# A nanobody interface with a carbon-phosphorus lyase subunit

The target is a subunit of the carbon-phosphorus lyase complex of *Grimontia hollisae*, or possibly one domain of it. The site combines hydrophobic and charged helical residues with neighbouring strands and loops.

Target sequence: MSNITAGFDSPVHDAQQVFRKLMEAMSRPGKCVSLDHSTQFGTASSAATQVLLTLADNTTRLWLSRLFSADEALIENVRFHCASPVVAKKSQSAFALIKGDEPESLEGFSFGDEIYPDRSTTLILEVGGFDGGVALSFTGPGIKAPESLFVKGLNSSLLASLMAHRGAFPQGVDILLTAGNDVVAIPRSTELTLMSEEAACM

Starting nanobody sequence: EVQLVESGGGLVQTGDSLRLSCAASGSNLSYMMYAWFRQAPGKQRELVARVWVLVGPTYADFAKVRFTISRDTAKQTVYLQMSSLRPEDTAVYYCAVMSATYDYWGQGTQVTVSS

Predicted complex (target, then binder):
Amino acid sequence: MSNITAGFDSPVHDAQQVFRKLMEAMSRPGKCVSLDHSTQFGTASSAATQVLLTLADNTTRLWLSRLFSADEALIENVRFHCASPVVAKKSQSAFALIKGDEPESLEGFSFGDEIYPDRSTTLILEVGGFDGGVALSFTGPGIKAPESLFVKGLNSSLLASLMAHRGAFPQGVDILLTAGNDVVAIPRSTELTLMSEEAACM
Amino acid sequence: EVQLVESGGGLVQTGDSLRLSCAASGSNLSYMMYAWFRQAPGKQRELVARVWVLVGPTYADFAKVRFTISRDTAKQTVYLQMSSLRPEDTAVYYCAVMSATYDYWGQGTQVTVSS
């Protein structure tokens, strides 16, 4: 009958706790940060659900990739808990929730402008996990030495788009990779590279 | 270490506009939350506005029509544009930069609105 899932147990406190965790993830790109709550909207992970519960509201428009746009439970819970409007155009979105194994592209999202770079779309990219898959190397601000991360469930077209669409700082998009309860941030200032071709040639 | 320098305060008349600036120095500031707070004599410090890279501006009820927060990421500067100022807006205005573990505060800039 109803597909409504409970949100946070203590909405104000829990949202503040998750908000601090997201700030940690953004300040330490490539590091896996676990979110502490277990609520889940439809087929989105608990991490993606907690991000939406914390950051989305009636002023933030949400774009959904094809598989998520067919997830009625997800849409109903976002409407009920966040009141975030779902939009058809990437350029109108403040947040995008993207299933990482879809052939998708970053083209069309807002990258902000030189004066207001924070008018960009924040991408929530749902992946299969961090215990295998493509090996990525992270460098840039907030990273003392190159960080590496394995990412499962990234479509090759989407991966190519991620590598190509970094923007010209301060323009760009910020990305939150989500899987299970875990978040890894890729801020626009972070350089991504595939692990060396020398390792691939072995 | 983050250091904050506010400017743009002063004495103005009711109905005037002011633009406050807060220049931040330090590393990794693009991903922190920026906020303006104010404290009137005898009152507790209260949020005016905040902005974070992943979320657009949020305002206190008294500010959402008359004030605009914005930031220039390249200059690491946050602004508060205040319009239609009233005597009750008289306060010390503080810039804050907030991270996962620490909050950093400026020294404050006085805004005085005469009738």

The binder has 115 residues, numbered sequentially. All structures and changes in binding described here are computed, and none is confirmed by experiment. Each variant derives from the best design so far, called the parent sequence.

## The helical face

In comparison to the starting sequence, the variant with leucine in place of Met33 and glycine in place of Asp103 shows a predicted gain in affinity. The starting binder cannot be placed reliably, whereas Leu33, in CDR1, now rests against target Phe19 and Met23, suitable partners for an aliphatic side chain. Gly103, in CDR3, makes no lasting contact, although either edit could contribute. Both are kept.

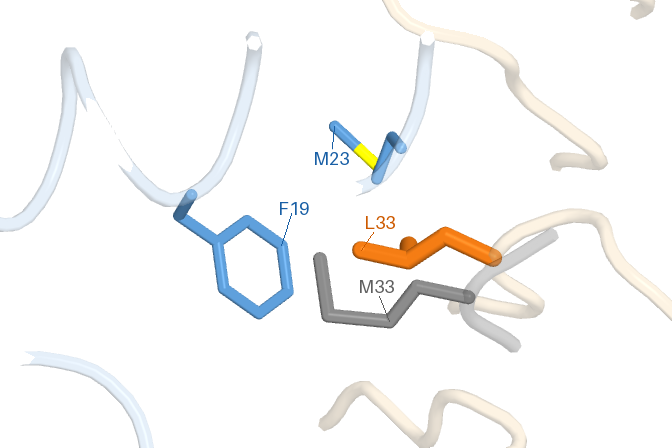
Leucine in place of Met33 beside target Phe19 and Met23, with the old side chain gray, the new one orange and target residues blue. Each close-up shows one of several predicted models, with close polar atoms joined by dashes; the text goes by what most predictions agree on, which may be fewer bonds.

Introducing glycine in place of Val55 (CDR2) and phenylalanine in place of Met98 (CDR3) is predicted to help binding. Val55 gives up its packing against target Leu55, which binder Trp52 takes over, while Phe98 only grazes target Met23. The smaller residue may let the tryptophan settle closer. Both edits enter the parent sequence.

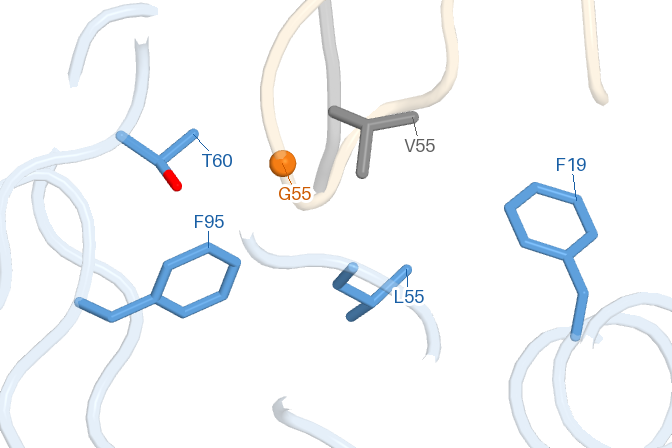
Glycine in place of Val55, with target Phe19, Leu55, Thr60 and Phe95.

## CDR1 and the target loops

Relative to the parent sequence, asparagine in place of Tyr31 and methionine in place of Leu33 make a poorer predicted binder. Asn31 still reaches target Pro187 and Ser189, but exchanges packing on target Met26 for a hydrogen bond to its backbone. Although Met33 touches target Phe19 and Met23, binder Trp52 leaves target Leu55. Lost hydrophobic burial may outweigh the new contacts.

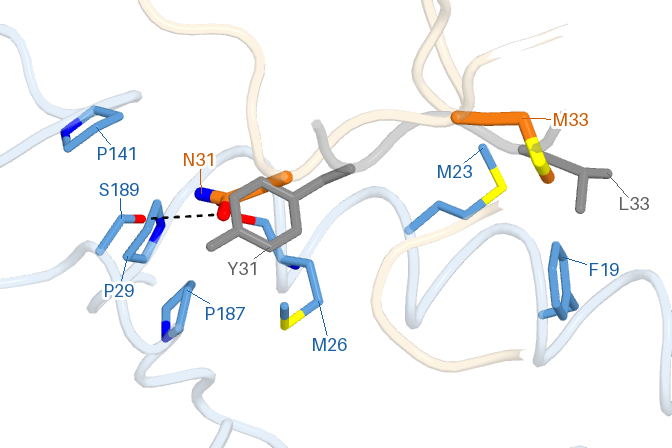
Asparagine in place of Tyr31 and methionine in place of Leu33, with target Phe19, Met23, Met26, Pro187 and Ser189.

The variant with phenylalanine in place of Tyr31 and valine in place of Gly55 shows a loss of predicted affinity against the parent sequence. Phe31 preserves ring packing but cannot hydrogen-bond to target Ser189. Val55 again occupies target Leu55 while binder Trp52 loses it, suggesting that the two compete. A hydrogen bond from binder Thr73 to target Asp118 also disappears.

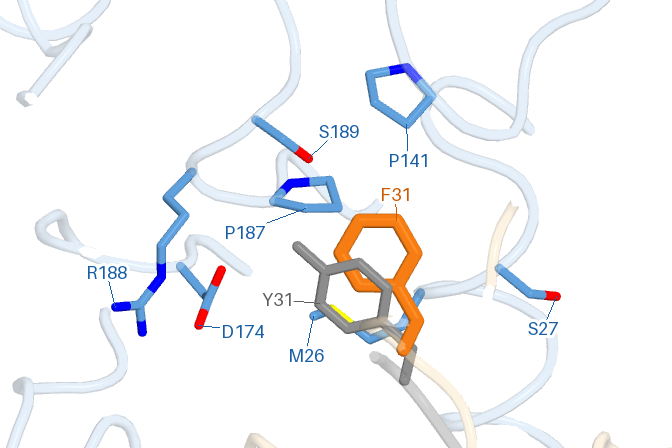
Phenylalanine in place of Tyr31, with target Met26, Ser27, Pro187 and Ser189.

Placing leucine in place of Tyr31 and histidine in place of Val53 hurts modelled binding. His53, in CDR2, gains a hydrogen bond to target Asp174, but Leu31 holds only target Pro187, losing Met26 and Ser189. The new bond apparently fails to offset the missing aromatic ring.

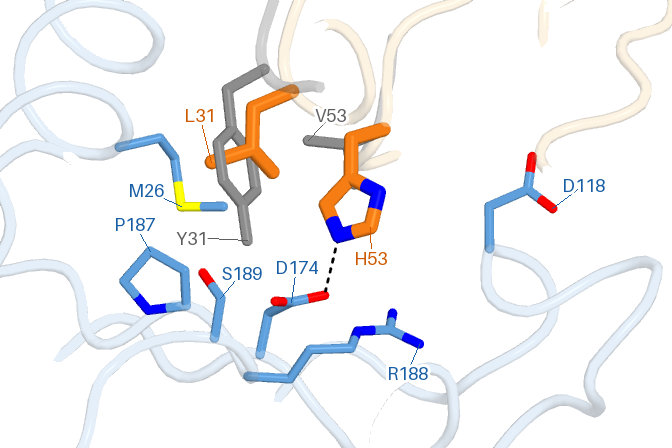
Leucine in place of Tyr31 and histidine in place of Val53, with target Met26, Asp174, Pro187 and Ser189.

## CDR3 and CDR2 across the site

Aspartate in place of Asn28, proline in place of Ala100 and aspartate in place of Thr101 together make a better predicted binder than the parent sequence. Pro100 retains a backbone hydrogen bond to target Arg20 and adds packing against target Met23, and its ring may also stiffen CDR3. Asp28 merely brushes target Pro141, and Asp101 has no regular partner. All three are carried forward, their separate contributions unresolved.

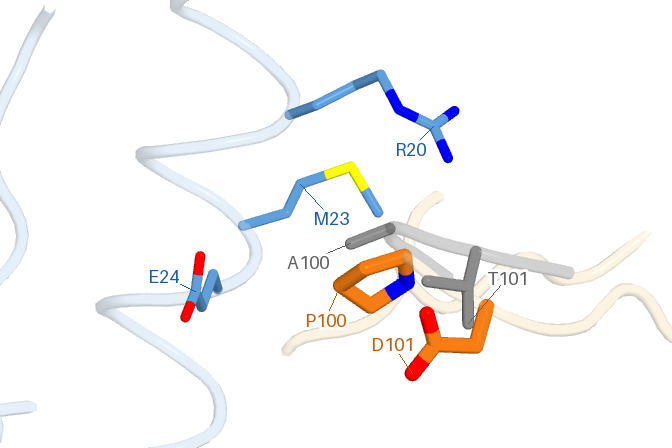
Proline in place of Ala100 and aspartate in place of Thr101, with target Arg20, Met23 and Glu24.

Compared with this parent sequence, the variant with tyrosine in place of Val53 and aspartate in place of Tyr102 loses predicted affinity. Tyr53 lies against target Met26 and Asp174, which valine scarcely reaches, and hydrogen-bonds to target Asp174 and Arg188. Binder position 102 makes no persistent contact in either form, so the contacts do not explain the loss.

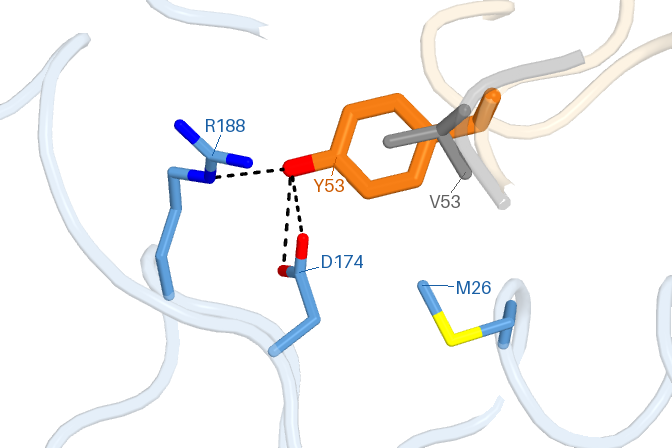
Tyrosine in place of Val53, with target Met26, Asp174 and Arg188.

Combining methionine in place of Leu33, valine in place of Leu54 and glutamine in place of Gly56 is predicted to hurt binding severely. No reliable pose remains. In the parent sequence, Leu54 nestles among target Met26, Leu55, Thr122, Asp174 and Leu176. Valine may be too short for this space, or glutamine may crowd the loop.

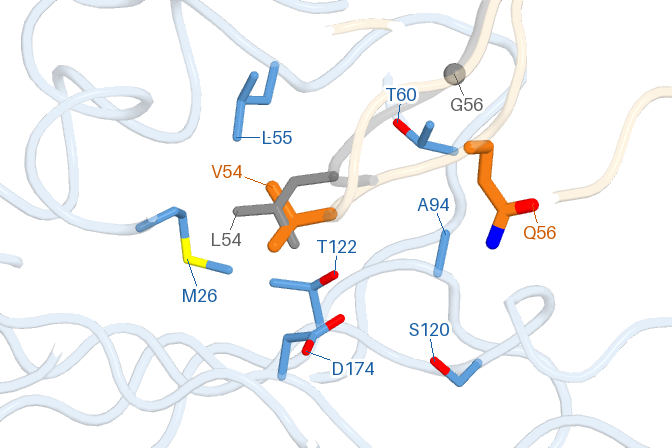
Valine in place of Leu54 and glutamine in place of Gly56, with target Met26, Leu55, Thr60, Thr122 and Asp174.

Methionine in place of Gly56 and tryptophan in place of Ser99 make a far poorer predicted binder than the parent sequence. Glancing contacts give way to packing, of Met56 against target Thr60 and of Trp99 against target Glu24 and Ser27. However, binder Trp52 loses target Leu55, suggesting that peripheral bulk disturbs the central fit.

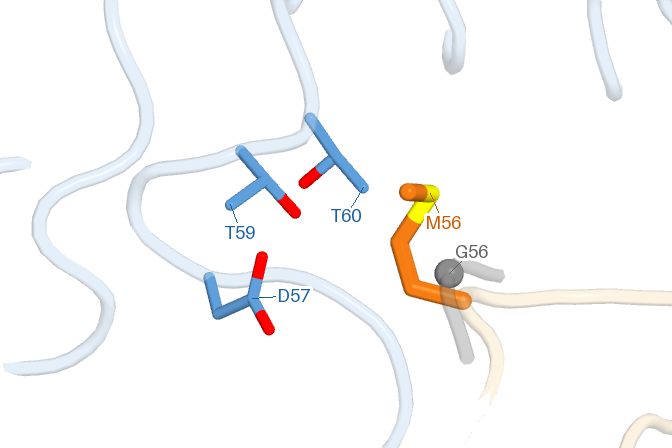
Methionine in place of Gly56, with target Asp57, Thr59 and Thr60.

## Aromatic contacts around target Met26

The variant with glutamine in place of Tyr31 and threonine in place of Gly56 shows lower computed affinity than the parent sequence. Gln31 stays against target Met26 and Pro187 but loses both hydrogen bonds and the packing at target Ser189. Thr56 only skims the target loop around Thr59. Losing either the ring or glycine's flexibility could be responsible.

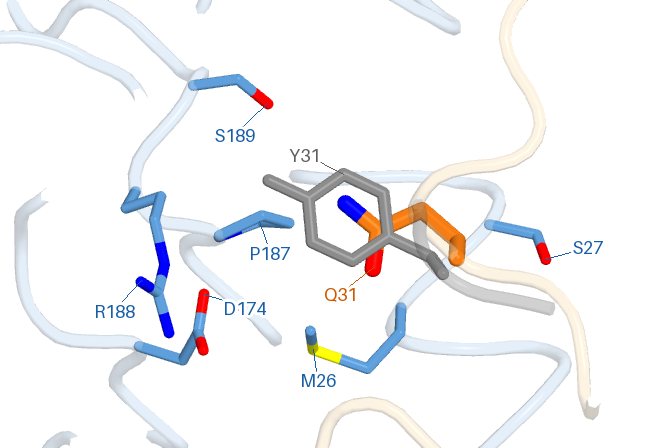
Glutamine in place of Tyr31, with target Met26, Pro187 and Ser189.

Arginine in place of Tyr31, together with valine in place of Trp52, greatly hurts predicted binding. The variant cannot be positioned with confidence. Trp52 ordinarily spans target Phe19, Leu22, Met23, Met26 and Leu55, a hydrophobic surface probably too broad for valine, while arginine brings charge to a position that packs on nonpolar residues.

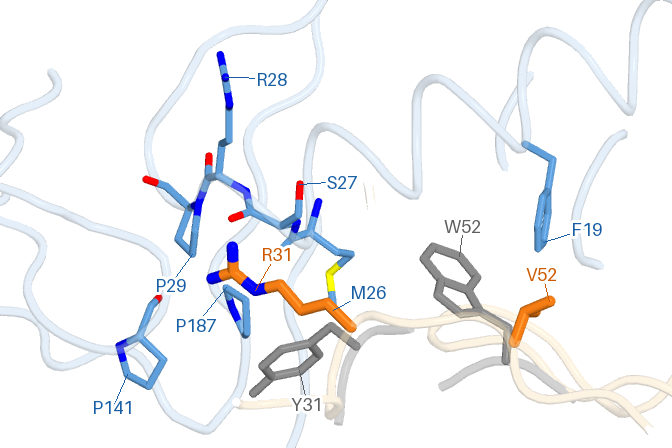
Arginine in place of Tyr31 and valine in place of Trp52, laid onto the parent's pose, with target Phe19, Met26 and Pro187.

Relative to the parent sequence, phenylalanine in place of both Tyr31 and Ser99 gives a poorer modelled binder. Phe31 keeps target Met26 and Pro187 but loses Ser189. Phe99 presses on target Met23, and binder Leu33 comes away from target Phe19. As with tryptophan, a large residue at binder position 99 may disrupt neighbouring packing.

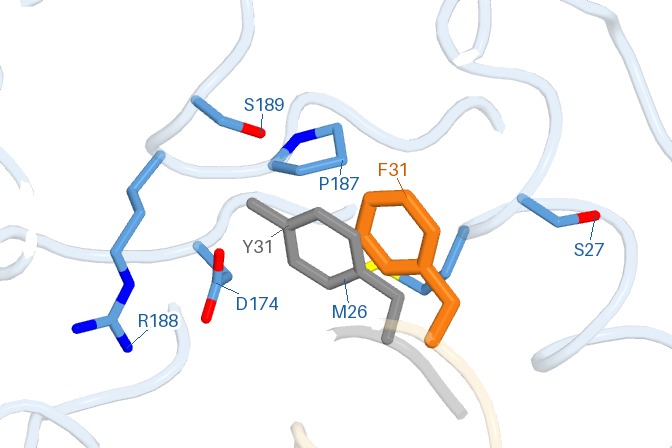
Phenylalanine in place of Tyr31, with target Met26, Ser27, Pro187 and Ser189.

The variant with phenylalanine in place of Tyr31 and serine in place of Gly56 shows essentially no change in predicted affinity. Phe31 forfeits the hydrogen bonds to target Ser189, while Ser56 forms one to target Thr59. Either these effects cancel or both are small. The parent sequence is retained.

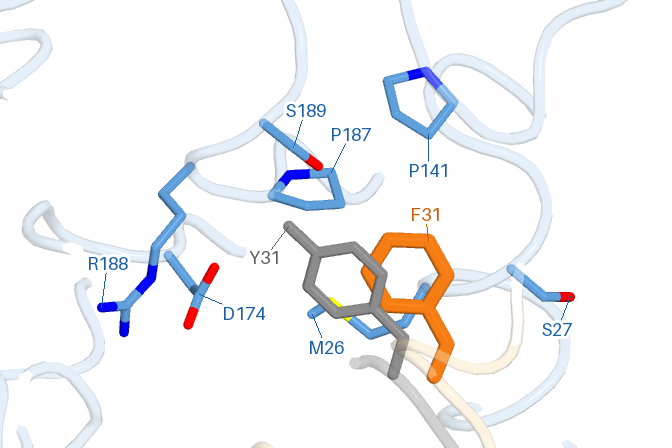
Phenylalanine in place of Tyr31, with target Met26, Ser27, Pro141, Pro187 and Ser189.

## The hydrophobic patch and its charged border

Pairing serine in place of Gly56 with isoleucine in place of Pro100 is roughly neutral for predicted binding. Ser56 again bonds to target Thr59. Ile100 leans on target Arg20 and Glu24, replacing proline's backbone hydrogen bond and its contact with target Met23. The exchange appears even, and neither edit is kept.

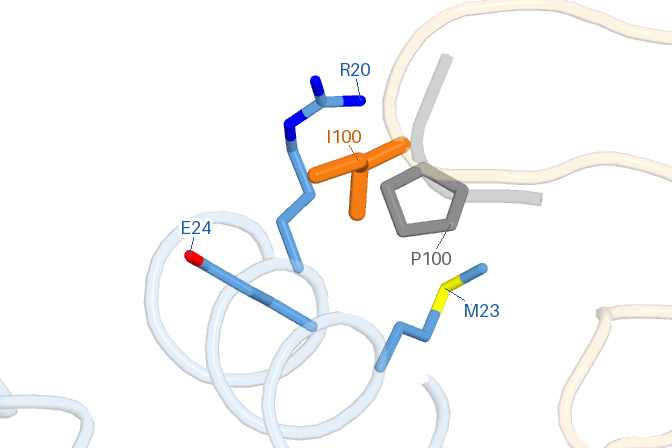
Isoleucine in place of Pro100, with target Arg20, Met23 and Glu24.

Glutamate in place of Trp52 and arginine in place of Leu54 make a far poorer predicted binder than the parent sequence. No dependable pose emerges. Both original side chains sit on largely nonpolar surface around target Met26 and Leu55, where burying charged groups would probably be costly.

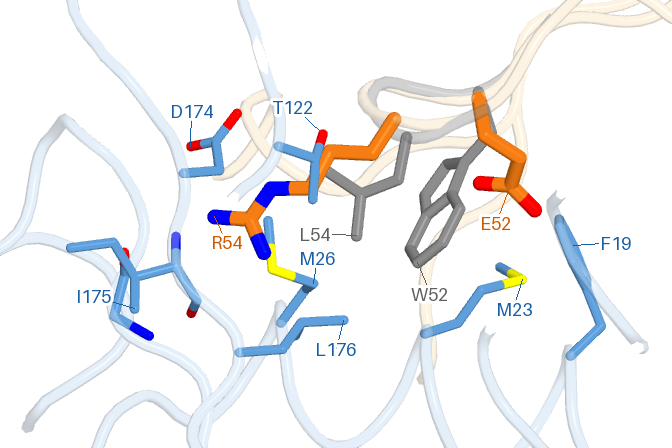
Glutamate in place of Trp52 and arginine in place of Leu54, laid onto the parent's pose, with target Phe19, Met23, Met26 and Asp174.

Against the parent sequence, the variant with phenylalanine in place of Trp52 and alanine in place of Pro100 shows a predicted loss of affinity. Phe52 covers target Phe19, Met23 and Met26 but misses Leu22 and Leu55. Ala100 loses the hydrogen bond to target Arg20 and keeps only faint contacts. Reduced coverage at either position could explain the result.

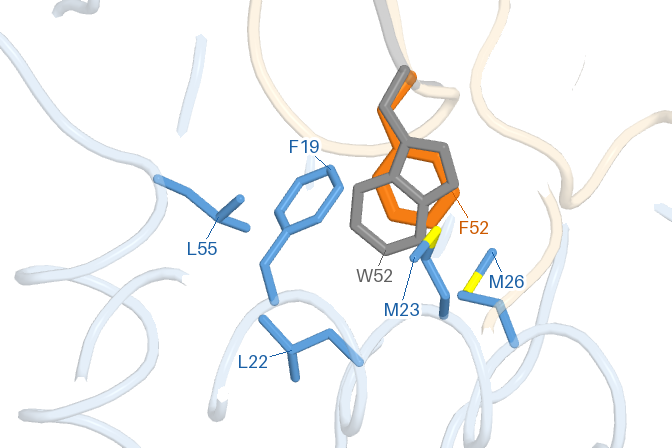
Phenylalanine in place of Trp52, with target Phe19, Leu22, Met23, Met26 and Leu55.

Tyrosine in place of Val53, combined with aspartate in place of Gly103, is predicted to help binding greatly. Tyr53 again packs against target Met26 and hydrogen-bonds to target Asp174 and Arg188. The restored Asp103 forms a salt bridge with target Arg20, which glycine cannot provide. The pose shifts, and binder Leu54 loses target Leu176. Binder Arg50 now meets target Phe19 and hydrogen-bonds to target Gln16 and the backbone of target Val12. Both edits are kept. The earlier loss with Tyr53 may therefore stem from the accompanying Asp102, although no variant tests tyrosine alone.

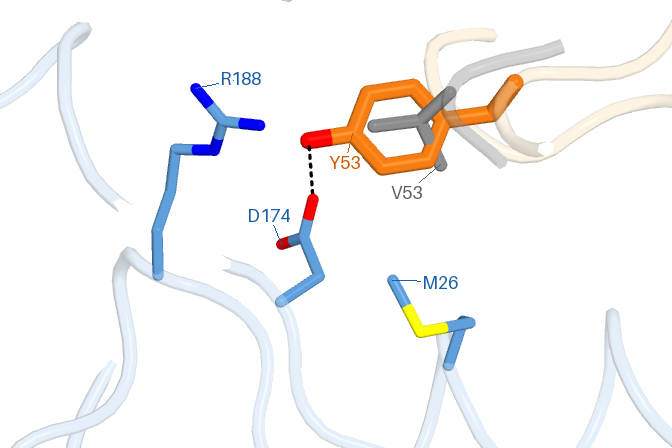
Tyrosine in place of Val53, with target Met26, Asp174 and Arg188.

## The complete interface

This last variant is the best overall, with a confidently modelled interface and far better predicted binding than the start.

Final sequence: EVQLVESGGGLVQTGDSLRLSCAASGSDLSYMLYAWFRQAPGKQRELVARVWYLGGPTYADFAKVRFTISRDTAKQTVYLQMSSLRPEDTAVYYCAVFSPDYDYWGQGTQVTVSS

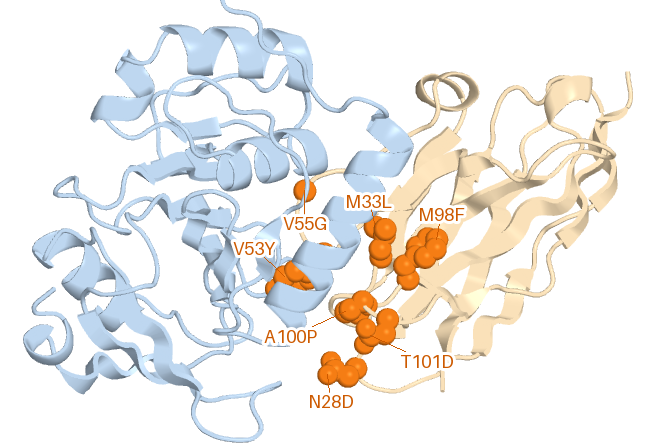
The final complex, with the target pale blue, the binder pale orange and side chains that differ from the start as orange spheres.

The predictions favor a hydrophobic core of binder Leu33, Trp52 and Leu54 over the target surface around Phe19, Met23 and Met26. They also favor an aromatic ring at binder position 31, against target Met26 and Pro187. Its hydroxyl seems less important, since the final interface lacks the bond to target Ser189. Around this core, binder Tyr53 and Arg50 supply hydrogen bonds, Pro100 packs against target Met23 and Glu24, and binder Asp103 and the backbone of Ser99 engage target Arg20.

Small residues are preferred nearby in the binder: glycine at 55, glycine or serine at 56, and serine at 99. Because edits are always combined, each preference remains an inference. Taken together, the predictions argue against bulk at those three positions, smaller or charged residues at 52 and 54, nonaromatic residues at 31, and possibly aspartate at 102.